Designing a minibinder against a bS18 acetyltransferase

The target is [ribosomal protein bS18]-alanine N-acetyltransferase from a Clostridiales bacterium.

Target sequence: MKLVFERAKKEDLEEIHEIEIASFPDPWSVDSLWAFASDEQVRTLVTARDEESGELVGYYALQYVLDEAEIAIIAVKRKFRRQGQGRAILDEIKRFCKEREIIKIHLEVRSENEAAVHLYRSFGFEEVGRRKNYYEAPKDDALLFCLSI

Starting binder: LTILEKAAAQRIRLNLDLLVMPGGAGNAPRQRELAAAALELADKISEHYPGDELFEEVREILRAVVEAEDPGEAFTDEQIRSVVERLKEIAA

A model of the two together, with the target as the first chain:
Amino acid sequence: MKLVFERAKKEDLEEIHEIEIASFPDPWSVDSLWAFASDEQVRTLVTARDEESGELVGYYALQYVLDEAEIAIIAVKRKFRRQGQGRAILDEIKRFCKEREIIKIHLEVRSENEAAVHLYRSFGFEEVGRRKNYYEAPKDDALLFCLSI
Amino acid sequence: LTILEKAAAQRIRLNLDLLVMPGGAGNAPRQRELAAAALELADKISEHYPGDELFEEVREILRAVVEAEDPGEAFTDEQIRSVVERLKEIAA
Repeated sequence: MKLVFERAKKEDLEEIHEIEIASFPDPWSVDSLWAFASDEQVRTLVTARDEESGELVGYYALQYVLDEAEIAIIAVKRKFRRQGQGRAILDEIKRFCKEREIIKIHLEVRSENEAAVHLYRSFGFEEVGRRKNYYEAPKDDALLFCLSI
Repeated sequence: LTILEKAAAQRIRLNLDLLVMPGGAGNAPRQRELAAAALELADKISEHYPGDELFEEVREILRAVVEAEDPGEAFTDEQIRSVVERLKEIAA
């Protein structure tokens, strides 16, 4: 599968929101997603679509200032999970960051999300901190990861 | 503002946004951490622009969040959005 990465358009938001609801206990609303995407100086929301079918495979939300970025959201549609698509999205985030001379990429993840933790470590993220009881519903620690590029 | 001060203002407004957005709203420890980090930056900017009305207002909001027993009651959405918009303008 070959992915096309494009900045999200307003018509993409309902499809993104459906993945949000299916993926996260505290999904972002359509309005919050669009507010994030619209703050173009320091933020981007990007869709990953199958080049052949046009189907939405995943998306990411990134914010960045100077030489550092934070992944606010990264998600893969359930039917496409565990097929390397999360890594493909991380590869594209890394490419986006290198083009902008960003040298550090940060993220926070629930400590109990074993699949995501494995993905980030295998991609080269290093754990740089832990915040106890950071997440609610359910209560969970946050692992703080950083990738130097 | 210098380039670094504009970057600090952008970071301050991103943290302020998170106080009212999903992932921050209703999470007192996270709200305090976001506010404390932003306050440190706002304090440094104020050293170079003493008496600036925007940064005094930003610092007052951030201190209230850090010190509050319930950070969600230390501010209104309108207060946050007002200072965020003004920070956007000066950091542009």

All structures and binding effects here are computed, and none has been tested by experiment.

Problem: Does Q10E, in the binder's first helix, improve on the starting design?

Solution: The mutant ranks lower. Q10 hydrogen-bonds to target Q41 and rests against V42 and V65. Glutamate has no reliable modelled pose, but a charge beside two valines is plausibly costly.

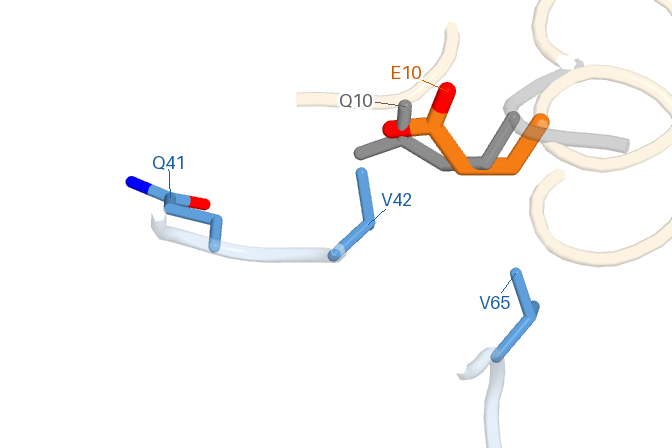
Binder change Q10E near target Q41, V42 and V65, with the old side chain gray, the new one orange and target residues blue. The close-ups each come from a single predicted structure, whose polar contacts are dashed; the discussion ignores those that don't recur across predictions.

Problem: What does N15H do in the same helix?

Solution: It gives a predicted loss. N15 has no consistent partner on the target and the mutant's placement is uncertain, so contacts do not explain this.

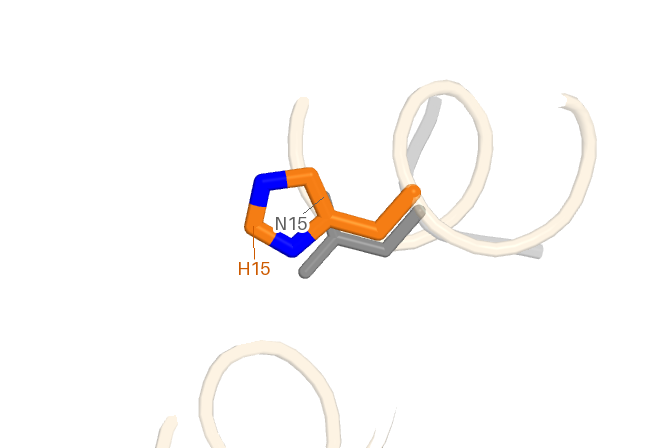
Binder change N15H, with no target residue close enough to draw.

Problem: How does the aromatic substitution R11F fare?

Solution: The modelled interaction gets weaker. R11 forms a salt bridge with target E70, which phenylalanine cannot do. That may contribute, though the new arrangement is unresolved.

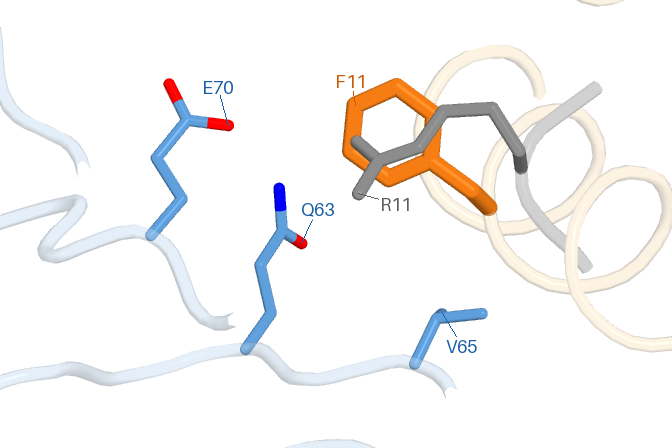
Binder change R11F with target Q63, V65 and E70.

Problem: What follows from A92G at the binder's C-terminus?

Solution: The mutant ranks below the incumbent, with no dependable pose. A92 only grazes target Q41, too little contact to account for the result.

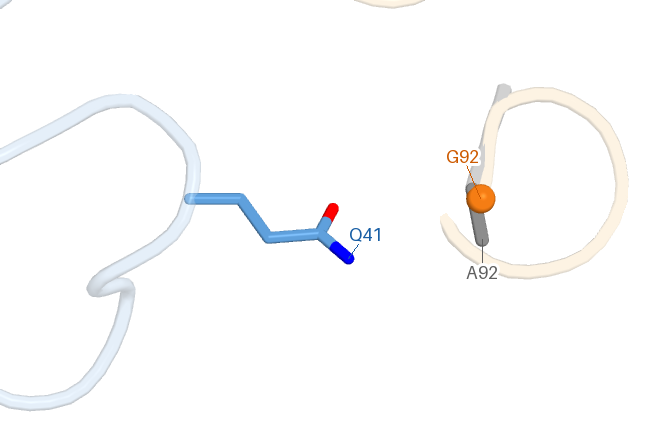
Binder change A92G with target Q41.

Problem: Does Q10L suit the first helix?

Solution: A loss is predicted. Leucine might suit target V42 and V65, but cannot hydrogen-bond to Q41. Its pose is uncertain, yet together with Q10E it suggests a preference for a neutral, polar side chain.

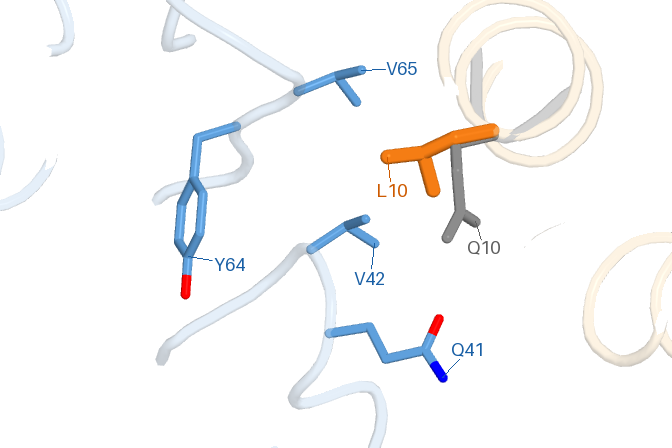
Binder change Q10L, overlaid on the earlier pose, with target Q41, V42, Y64 and V65.

Problem: What happens with K88A+A92F, near the binder's end?

Solution: The pair ranks lower and cannot be placed reliably. K88 and A92 only brush target D39 and Q41, respectively. Removing a positive charge near D39 or adding a bulky ring could each be responsible.

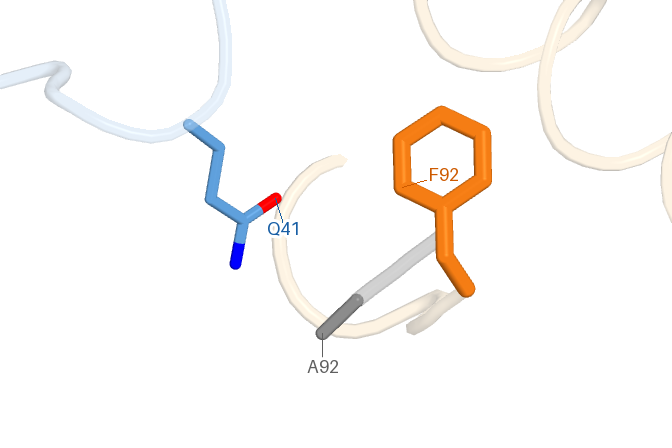
Binder change A92F, overlaid on the earlier pose, with target Q41.

Problem: How about L4K+A91E, which adds charges to the first and fourth helices?

Solution: The modelled interaction weakens. L4 lies at the fringe of target L66, and A91 at the fringe of Q41. These marginal contacts and an unsettled pose leave the cause open.

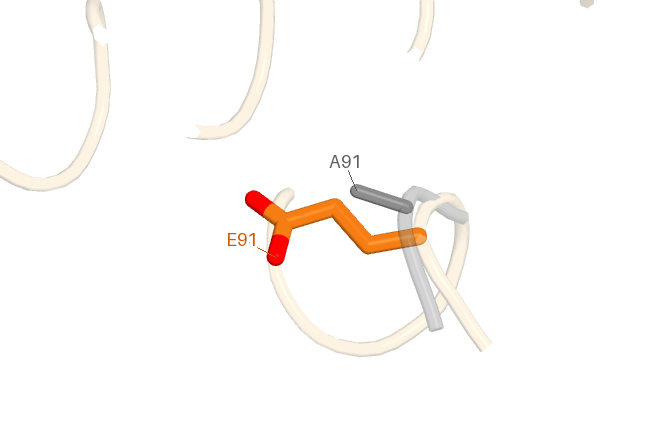
Binder change A91E, with no target residue close enough to draw.

Problem: What comes of R13K, a swap of basic residues in the first helix?

Solution: The predicted loss is large. R13 forms a salt bridge with target D39, despite the like charge of target R43 nearby. Lysine keeps the charge but yields no trustworthy pose, so arginine's reach and broad hydrogen-bonding group may matter.

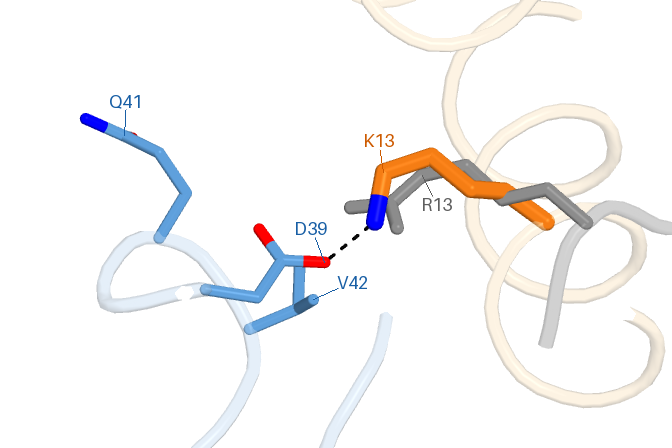
Binder change R13K with target D39, Q41 and V42.

Problem: Does M21L, late in the first helix, help or hurt?

Solution: It ranks lower. M21 lies against target W28. Leucine is also hydrophobic, but its shorter, branched shape may fit the ring less well, an inference with no firm pose to check.

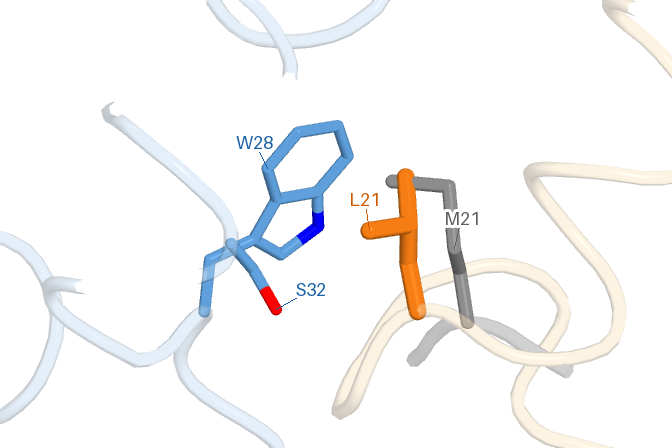
Binder change M21L with target W28 and S32.

Problem: Where does R13Q rank?

Solution: Far below the incumbent. The mutant's placement is unclear, but neutral glutamine cannot reproduce the salt bridge to target D39. Easing any repulsion from target R43 apparently does not compensate.

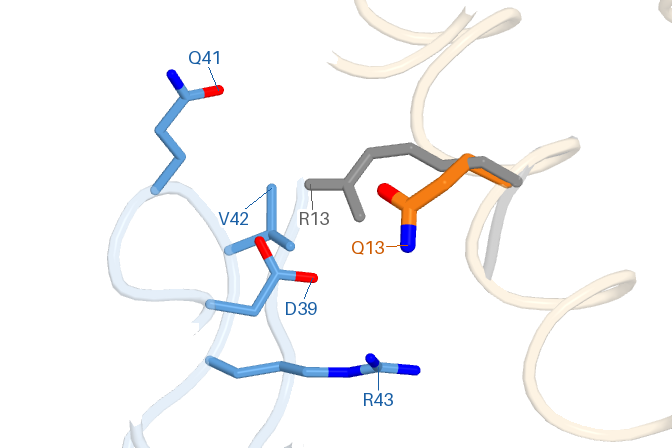
Binder change R13Q, overlaid on the earlier pose, with target D39, Q41, V42 and R43.

Problem: What is the effect of D17Q+P22R in the first helix?

Solution: The result is a predicted loss, without a settled pose. D17 pairs with target R43, although acidic D39 is close, and P22 touches target W28. Giving up the salt bridge is a plausible cost, but the two changes are not separated.

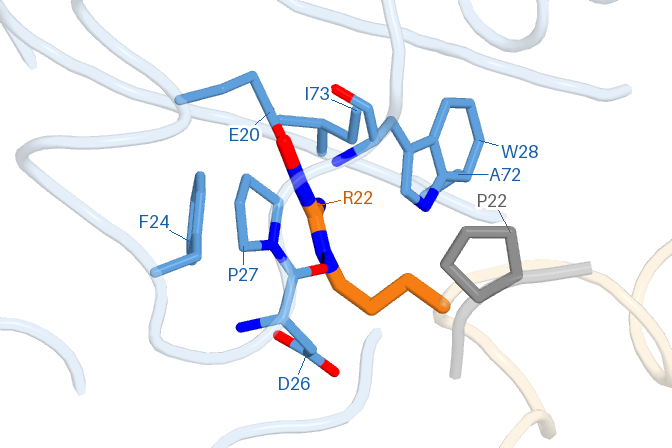
Binder change P22R with nearby target residues, including D26, P27 and W28.

Problem: How does I3L+R13I compare with the incumbent?

Solution: The modelled interaction gets much weaker, and the placement is doubtful. I3 has no regular target contact, whereas isoleucine at 13 cannot pair with target D39. The two single changes at 13 make it the likelier cause.

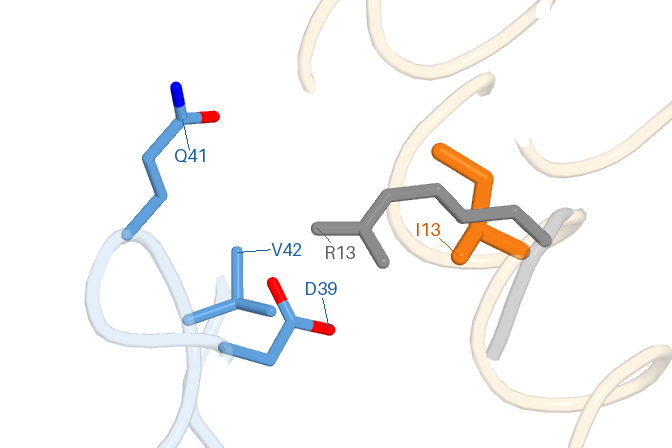
Binder change R13I, overlaid on the earlier pose, with target D39, Q41 and V42.

Problem: What does G23E do in the loop after the first helix?

Solution: The mutant ranks lower. G23 makes only glancing contact with target D26. Glutamate could repel that acid or restrict the loop, but the pose is too uncertain to tell.

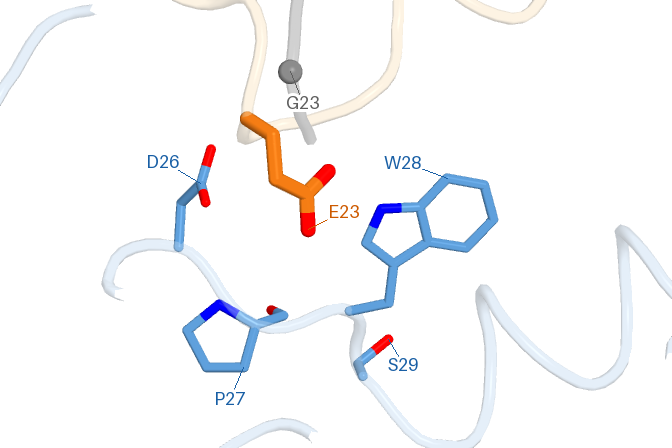
Binder change G23E, overlaid on the earlier pose, with target D26, P27, W28 and S29.

Problem: And P29Q, in the binder's second helix?

Solution: It ranks higher and becomes the incumbent. P29 has no lasting target contact, while Q29 lies against target Y134. The longer side chain probably helps by reaching that ring. Binder R11 meanwhile loses its salt bridge to target E70, so that pairing appears dispensable here.

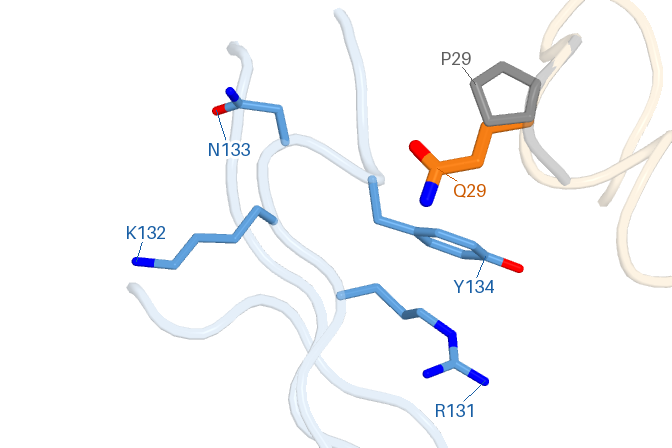
Binder change P29Q with target R131, K132, N133 and Y134.

Problem: With Q29 in place, what does L14I+P22R do to the first helix?

Solution: It brings a large predicted gain, and both changes are kept. Like leucine, I14 nestles against target V42, R43 and Q63, and a backbone hydrogen bond to R43 appears. R22 contacts target W28, as proline did.

Elsewhere, binder L18 now meets W28 and binder M21 reaches target S32 and A35, while binder R30 loses a salt bridge to target E108. The helix seems to seat more fully, though neither change can be credited alone. P22R also features in the lower-ranked D17Q+P22R, so its companions may matter.

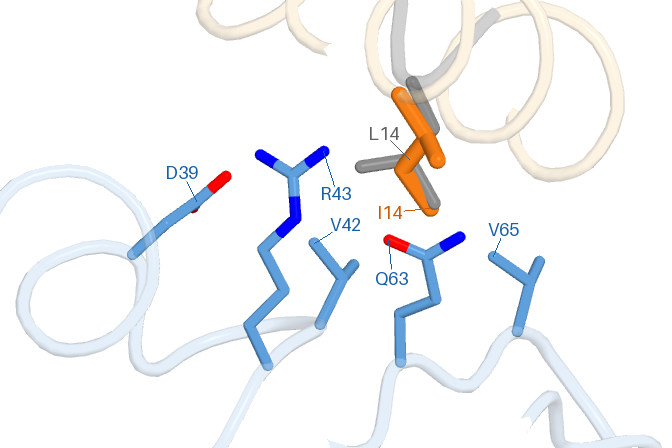
Binder change L14I with target D39, V42, R43, Q63 and V65.

Problem: How does I14L+M21F fare on this incumbent?

Solution: It ranks far lower. L14 keeps the contacts of I14, including the backbone hydrogen bond, so that bond does not require isoleucine. M21 touches target W28, S32, A35, F36 and R43, and F21 retains all but R43. A rigid ring may fit less well than flexible methionine, but the reversal at 14 could also contribute.

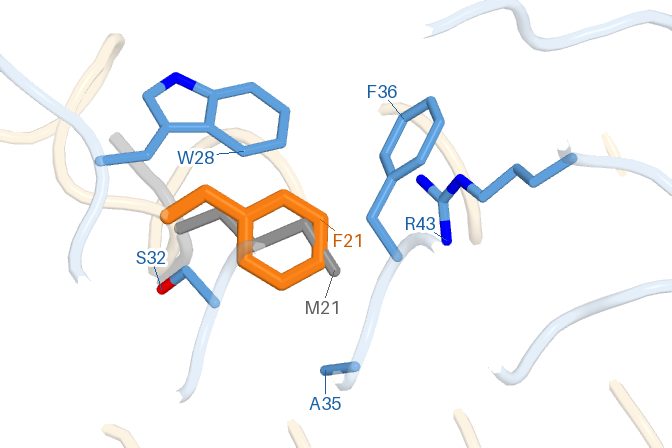
Binder change M21F with target W28, S32, A35, F36 and R43.

The best design is L14I+P22R+P29Q, which ranks far above the start and has a confidently predicted interface.

Final binder: LTILEKAAAQRIRINLDLLVMRGGAGNAQRQRELAAAALELADKISEHYPGDELFEEVREILRAVVEAEDPGEAFTDEQIRSVVERLKEIAA

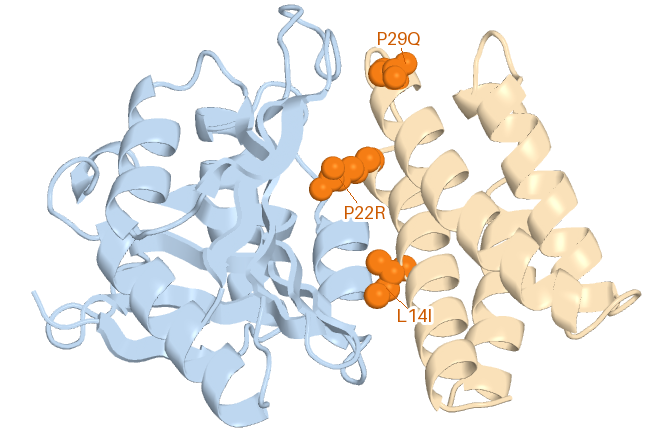
The final complex, with the target pale blue, the binder pale orange and the side chains that differ from the start as orange spheres.

What does this target want from a binder? The predictions favor arginine at binder position 13, facing target D39, most clearly of all. Binder D17 complements neighboring target R43, and binder K88 also pairs with D39 in the final model.

The first helix supplies most of the packing. Binder A7 meets target L66, Q10 and R11 cover target V65, and I14 sits against target V42, R43 and Q63. The predictions prefer neutral, polar glutamine at 10 and flexible methionine at 21, which joins binder L18 and R22 around target W28. Support for I14 and R22 comes only as a pair.

On the second helix, the models favor glutamine over proline at 29, against target Y134. Binder R30 and E33 also touch that ring, while forming salt bridges with target D26 and R131, respectively.

The predictions argue against lysine, glutamine or isoleucine at binder position 13, glutamate or leucine at 10, phenylalanine at 11, leucine at 21 and glutamate at 23. They also disfavor I14L+M21F and D17Q+P22R as pairs, and give no encouragement to N15H or the changes tried near the binder's ends.